# Changes to a minibinder against a ketosteroid isomerase homolog

The target was a ketosteroid isomerase homolog from Actinomycetes.

Target sequence: MTPQQAADRLLAAFAAHDTAGYFACFAGDATFLFHTTPGLLRSRSDYEQLWYGWESDGFRVLSCTSSDQDMRVYGDTAIFTHSVRTIVFSDGAEQTLTERETIVFRHDGDQWLAVHEHLSGDPS

Starting binder sequence: QSKYKFSSEAQMERFARAAFRAFLRKSGGAEEALERFERYIERRFSEEDAEEMMRLAREELAELEQ

Predicted structure:
Amino acid sequence: MTPQQAADRLLAAFAAHDTAGYFACFAGDATFLFHTTPGLLRSRSDYEQLWYGWESDGFRVLSCTSSDQDMRVYGDTAIFTHSVRTIVFSDGAEQTLTERETIVFRHDGDQWLAVHEHLSGDPS
Amino acid sequence: QSKYKFSSEAQMERFARAAFRAFLRKSGGAEEALERFERYIERRFSEEDAEEMMRLAREELAELEQ
């Protein structure tokens, strides 16, 4: 598996709202920094619990388009950056989000797993 | 232009029931919730999927009213 294949797998699962496939892309000790959530999420499980709660209230990713992708490999670490336009259903309403994202992958055996995600708002 | 799609029937069912409940919580009653939900999904999903989601929403409503 290449780092780009790992990024493609993660994005496809997220865009399809494939919850099991999406979270399988992360290491268990992954951390997450979202501009919409106070503080750092310190494990995949912490993010999973938030996500399941959102789903119980009707949250769904309706579409996700990635652009301006850049992948840089530094030994067993890869840094992926891109812009995303995401349409979600949440809290009885549809929302369009334009964001920039960094995902850090770690080479782990025969695969690359995401170990950190930083999501920020688009300045434009 | 493009209509949204589901990756499985199970995903559609979970969405339809949970999204309908969200409309129900924000509506003055069941009739309004069904009308608003129908308008929302008809504009965004295929006719086939929208019809199935309305069936699921009515089932969800019946279960909640028991």

All structures and binding outcomes described here were computed rather than measured.

(1) The first mutant was F6L/S7K/Q11D. In the binder's N-terminal loop, F6 lay against target R60 and S7 grazed target A16, while Q11 in helix 1 hydrogen-bonded to the backbone of target A16 and H17. After these changes, the binder was predicted to bind tighter, and the mutant became the incumbent. L6 still met target R60, K7 reached target D18, and D11 formed a salt bridge with target R60. Complementary charges may have helped, although no change was isolated.

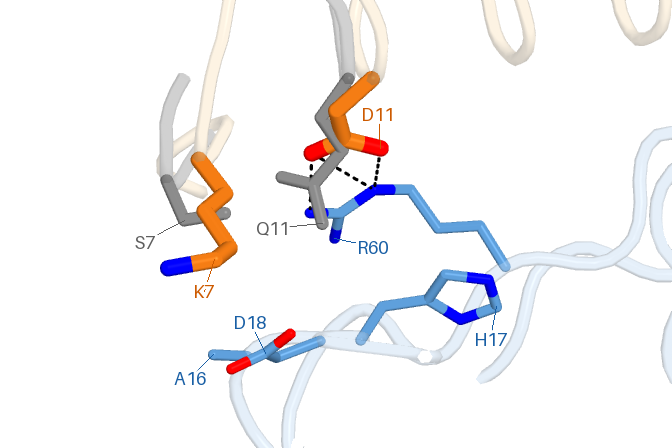
Q11D and S7K near target A16, H17, D18 and R60, with old side chains gray, new ones orange and target residues blue. These views use one predicted model apiece and draw its polar contacts as dashes; the description keeps to bonds found in a majority of the models.

(2) D11E/R44H altered two salt bridges, from D11 to target R60 and from R44, in helix 2, to target E94. Relative to the incumbent, predicted binding deteriorated sharply. No reliable complex emerged, so the longer acid and the loss of arginine's charge could not be told apart as causes.

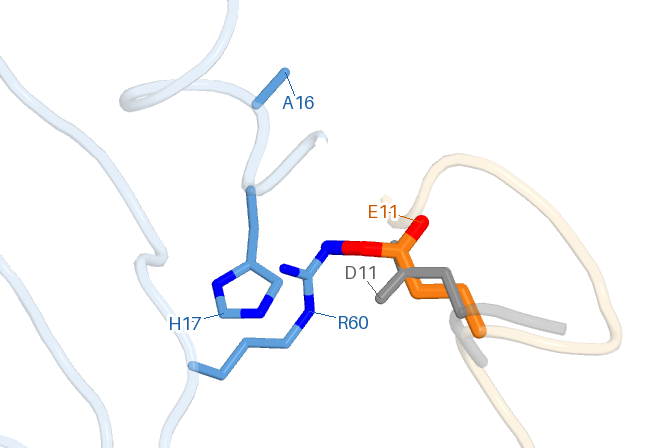
D11E with target A16, H17 and R60.

(3) R14T replaced a helix 1 arginine that hydrogen-bonded to target H17 and the backbone of target F59, and rested on target E55. In the model, the change appeared to leave the binder much worse at binding, without a dependable placement. Threonine was probably too short for these contacts, which seemed to outweigh any repulsion between R14 and nearby target R60.

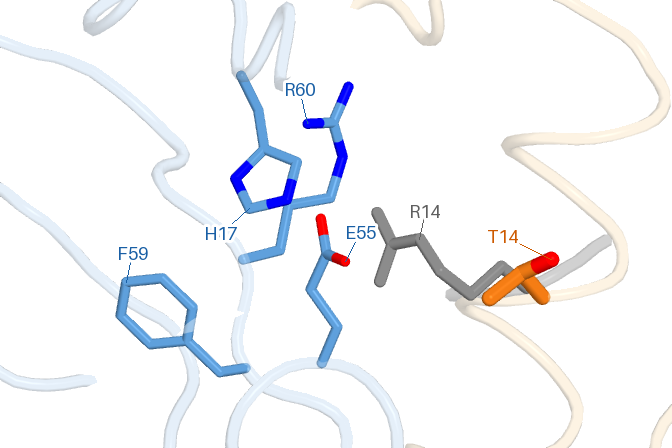
R14T with target H17, E55, F59 and R60.

(4) F23I/R44H changed F23, which lay on target F89 from helix 1, and R44, the partner of target E94. The binder was then expected to bind tighter, and both changes were kept. I23 contacted target F89 and G92, whereas H44 only brushed target E94. Isoleucine may have fitted this patch better. The R44 salt bridge seemed dispensable, making D11E the likelier problem in mutant 2.

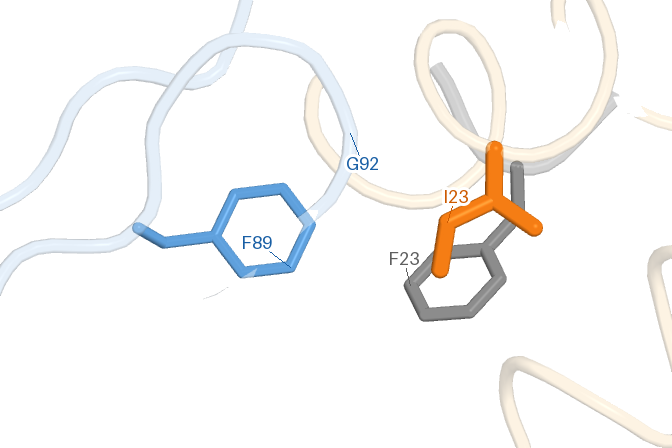
F23I with target F89 and G92.

(5) A19S/K26R changed two helix 1 residues: A19, against target F89, and K26, salt-bridged to target D91. Modelled binding fell far below the incumbent's. S19 still touched target F89, and R26 kept the bridge while adding a hydrogen bond to that residue's backbone. These contacts did not explain the decline, although a hydroxyl against an aromatic ring may have been costly.

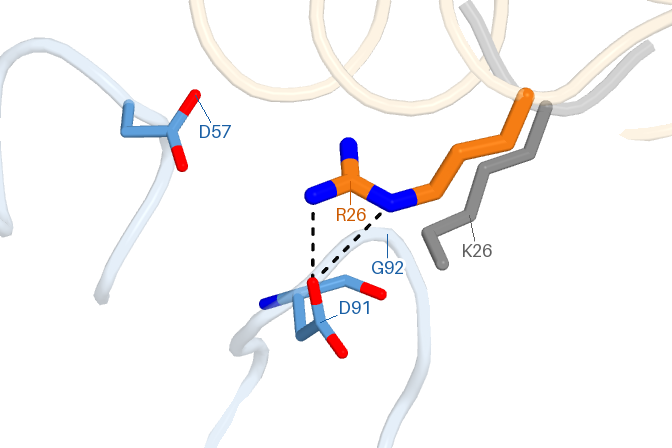
K26R with target D57, D91 and G92.

(6) A22F enlarged a helix 1 residue in faint contact with target D57, F89 and G92. The prediction left the binder far worse at binding, and its position on the target was uncertain. There was probably too little room for a ring.

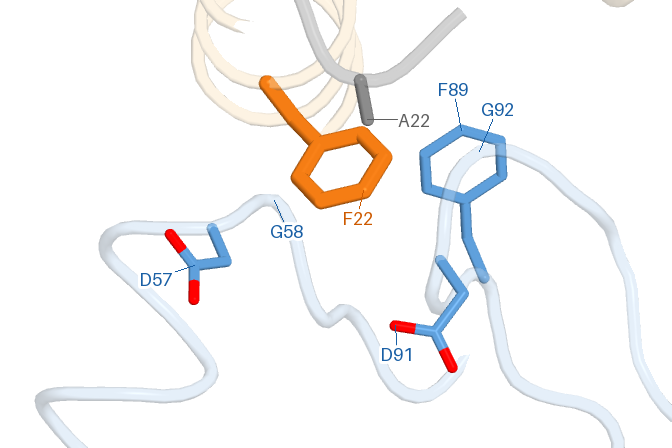
A22F with target D57, G58, F89, D91 and G92.

(7) In L6F/K7A/A22H, the original L6 lay on target R60, K7 skimmed target A16, D18 and R60, and A22 faced target D57, F89 and G92. After the changes, predicted binding was much looser. F6 stayed on target R60, A7 made no stable contact, and H22 hydrogen-bonded to target D57, D91 and G92. K26 no longer packed against target D91. Bulk at position 22 may again have been unfavorable despite the new bonds, but the other changes could have contributed.

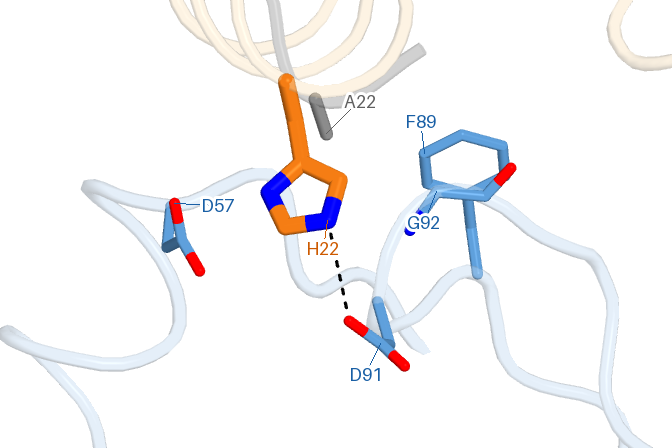
A22H with target D57, F89, D91 and G92.

(8) A18E replaced a helix 1 alanine that lightly touched target E55, S56, D57 and G58. Against the incumbent, computed binding deteriorated severely, and no convincing complex formed. Crowding was a plausible cause, perhaps compounded by placing an acid beside two target acids.

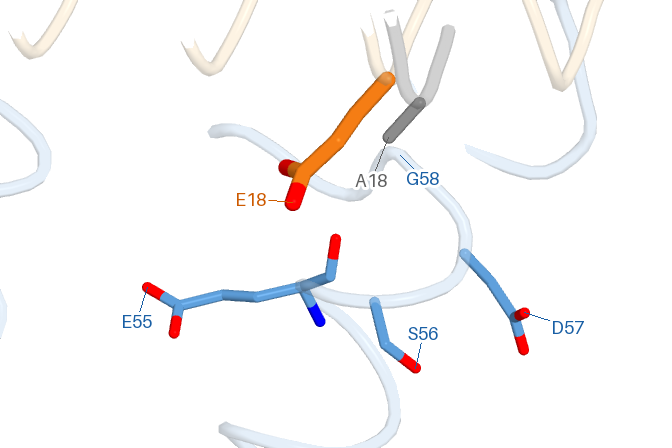
A18E with target E55, S56, D57 and G58.

(9) Y4L removed a loop tyrosine that lay on target L62 and E94 and hydrogen-bonded to the latter. In the model, this appeared to make the binder worse at binding. L4 kept only target L62. Although R43 gained a salt bridge to target E94, L6 and D11 lost their contacts with target R60, and F15 left target F89. Tyrosine may therefore have helped seat the neighboring residues.

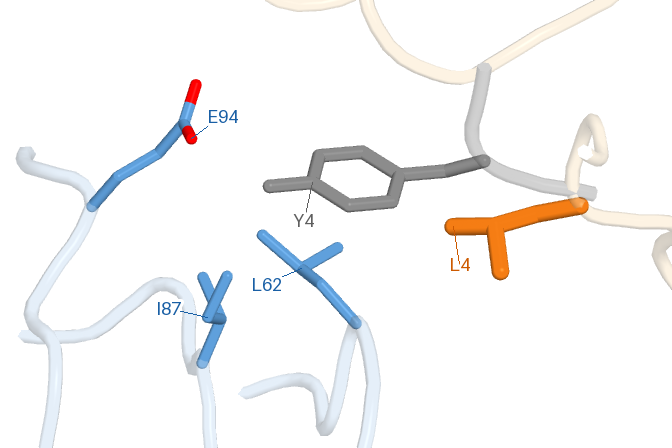
Y4L with target L62, I87 and E94.

(10) K7E/A18R/H44V changed three residues in marginal contact: K7 near target D18, A18 near target E55 to G58, and H44 near target E94. The mutant was predicted to bind far more loosely and could not be placed reliably. With both charges now unfavorable at position 18, size seemed the common problem, though E7 could also have repelled target D18.

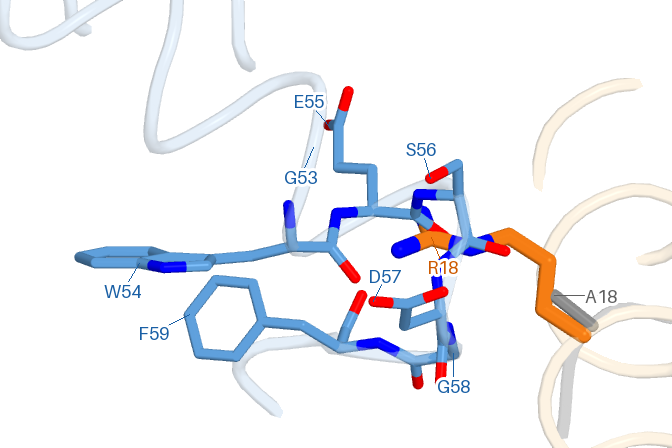
A18R, overlaid on the earlier design's pose, with target G53 through F59.

(11) K7Y/K26L/H44F replaced K26, which paired with target D91, together with K7 and H44, which lightly touched target D18 and E94, respectively. Compared with the incumbent, predicted binding dropped steeply. No trustworthy complex was obtained. All three changes put largely nonpolar groups near target acids, a likely mismatch.

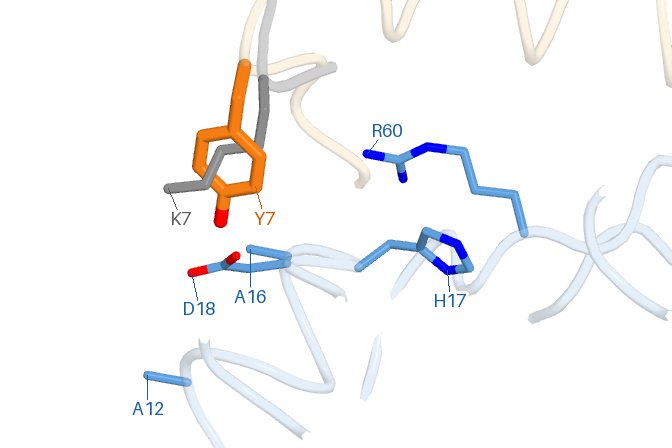
K7Y, overlaid on the earlier design's pose, with target A12, A16, H17, D18 and R60.

(12) Y40L changed a helix 2 tyrosine that packed against target F89 and E94 and hydrogen-bonded to the latter. In the model, the binder appeared better at binding, and this mutant became the incumbent. L40 retained target F89, A22 closed onto the same ring, and R43 paired with target E94. The smaller hydrophobic residue probably let the helices settle around target F89, offsetting the lost Y4 and Y40 bonds to target E94 and the D11 bridge to target R60.

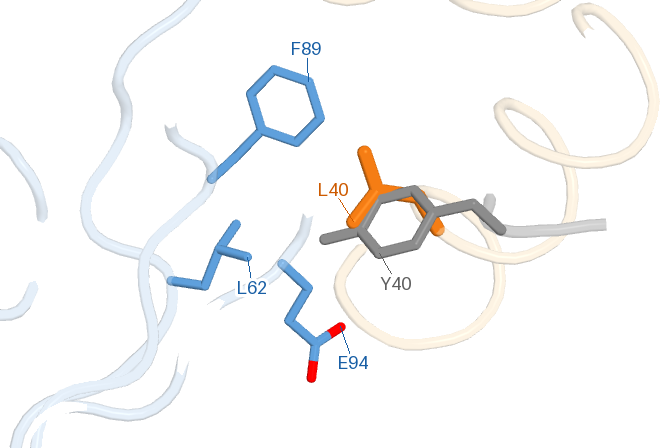
Y40L with target L62, F89 and E94.

(13) Q1S/L6F changed two loop residues, neither of which had a stable target contact in the incumbent. Afterward, the binder was predicted to bind tighter, and both changes were carried forward. S1 remained free, but F6 packed against target R60, Y4 packed against and hydrogen-bonded to that arginine, and the D11 bridge returned. Aromatic rings pair well with arginine, which suggested a role for F6 here, although leucine had served in earlier incumbents and Q1S was not tested separately.

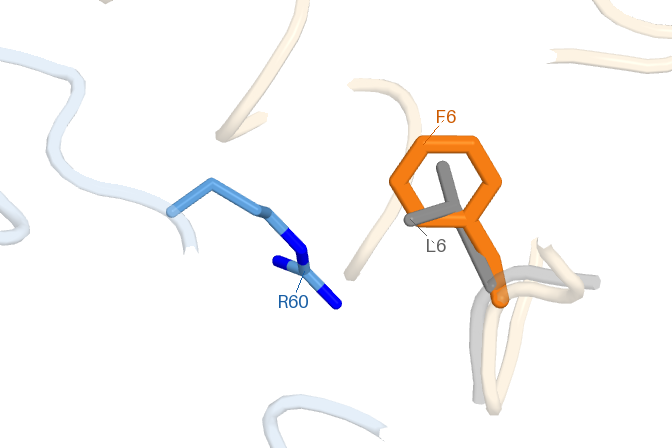
L6F with target R60.

(14) I23K/L40T replaced two hydrophobic residues resting on target F89. Relative to the incumbent, modelled binding deteriorated. Both new residues still touched the ring, and K23 hydrogen-bonded to the backbone of target G92, but A22 lost its packing on target F89. More polar surroundings probably suited this phenylalanine less well.

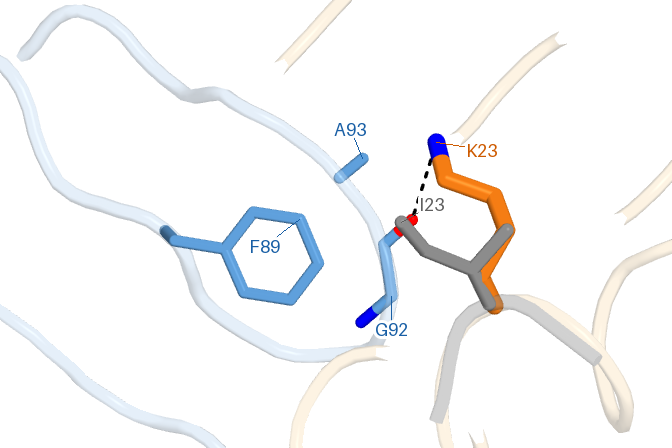
I23K with target F89, G92 and A93.

(15) K3E reversed the charge of a loop residue with no persistent target contact. In the model, it appeared to leave the binder better at binding, and it was retained. E3 also made no steady contact, but Y4 gained a hydrogen bond to the backbone of target V61. The benefit was presumably indirect, through loop shape or overall charge.

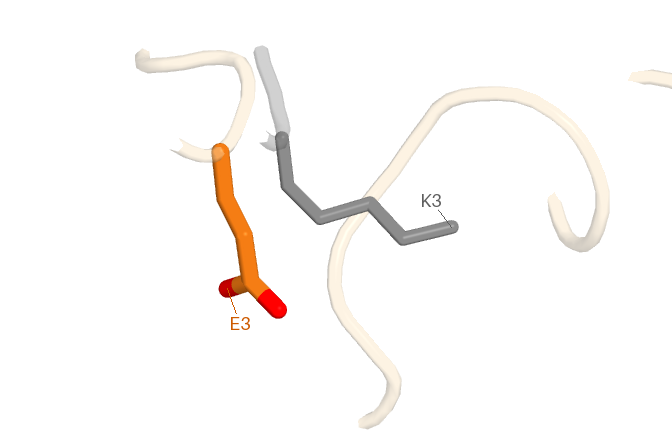
K3E, with no target residue close enough to be drawn.

(16) In Y4F/A19G/R36Q, the original Y4 hydrogen-bonded to target R60 and V61 and packed on target R60 and L62. A19 lay on target F89, and R36 in helix 2 had no stable contact. After these changes, the binder was expected to bind more loosely. F4 touched target L62 and S63 without hydrogen bonds, G19 scarcely reached target F89, and Q36 stayed free. R25 also lost its salt bridge to target D57. Removing either the hydroxyl or the helix-favoring alanine could have been responsible.

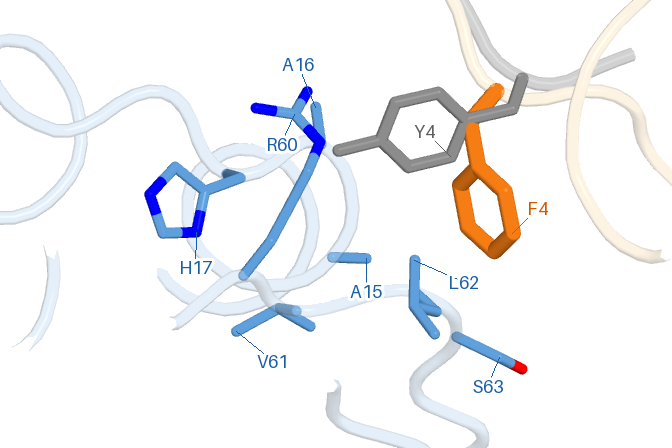
Y4F with target A15, A16, H17 and R60 through S63.

(17) Y4L/F15W changed Y4, with its contacts to target R60, V61 and L62, and F15, which spanned target R60 and F89 from helix 1. Predicted binding declined from the incumbent's. W15 kept both contacts and hydrogen-bonded to the backbone of target G58, but L4 held only target L62 and the D11 bridge to target R60 disappeared. The resemblance to mutant 9 pointed to Y4L, leaving tryptophan's own effect unresolved.

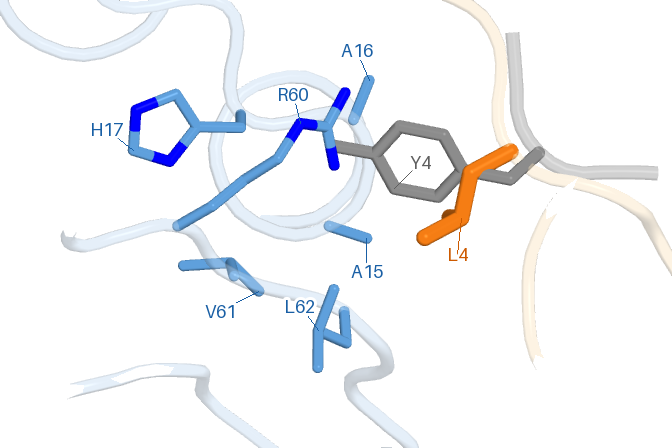
Y4L with target A15, A16, H17, R60, V61 and L62.

The best design was mutant 15, carrying Q1S/K3E/S7K/Q11D/F23I/Y40L/R44H, with position 6 back to phenylalanine. Its interface was modelled with confidence, and its predicted binding was far better than the starting binder's.

Final binder sequence: SSEYKFKSEADMERFARAAFRAILRKSGGAEEALERFERLIERHFSEEDAEEMMRLAREELAELEQ

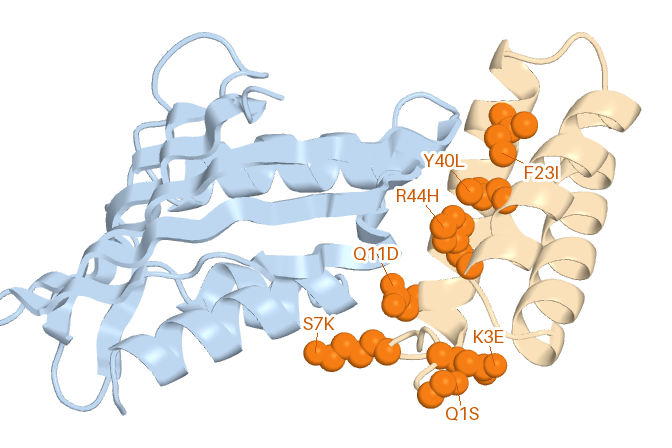
The final complex, with the target pale blue, the binder pale orange and side chains that differ from the start as orange spheres.

Overall, the predictions favored an interface built around target F89 and R60. Target F89 was best served by nonpolar binder residues: F15, small A19 and A22, and aliphatic I23 and L40. Target R60 favored the rings of binder Y4, F6 and F15 and the short acid D11, with the Y4 hydroxyl apparently important. Binder Y4, H44 and F45 covered target L62.

Around these sites, the predictions favored basic or polar partners for the target's acids: binder K7 for D18, R25 for D57, K26 for D91, and R43 and H44 for E94. They also favored keeping binder R14, although it was not among the final contacts. They disfavored bulk at binder positions 18 and 22, loss of the tyrosine at 4 and, on evidence from combined changes only, polar groups against target F89 or nonpolar replacements beside the target's acids. Added hydrogen bonds alone did not reliably improve predicted binding.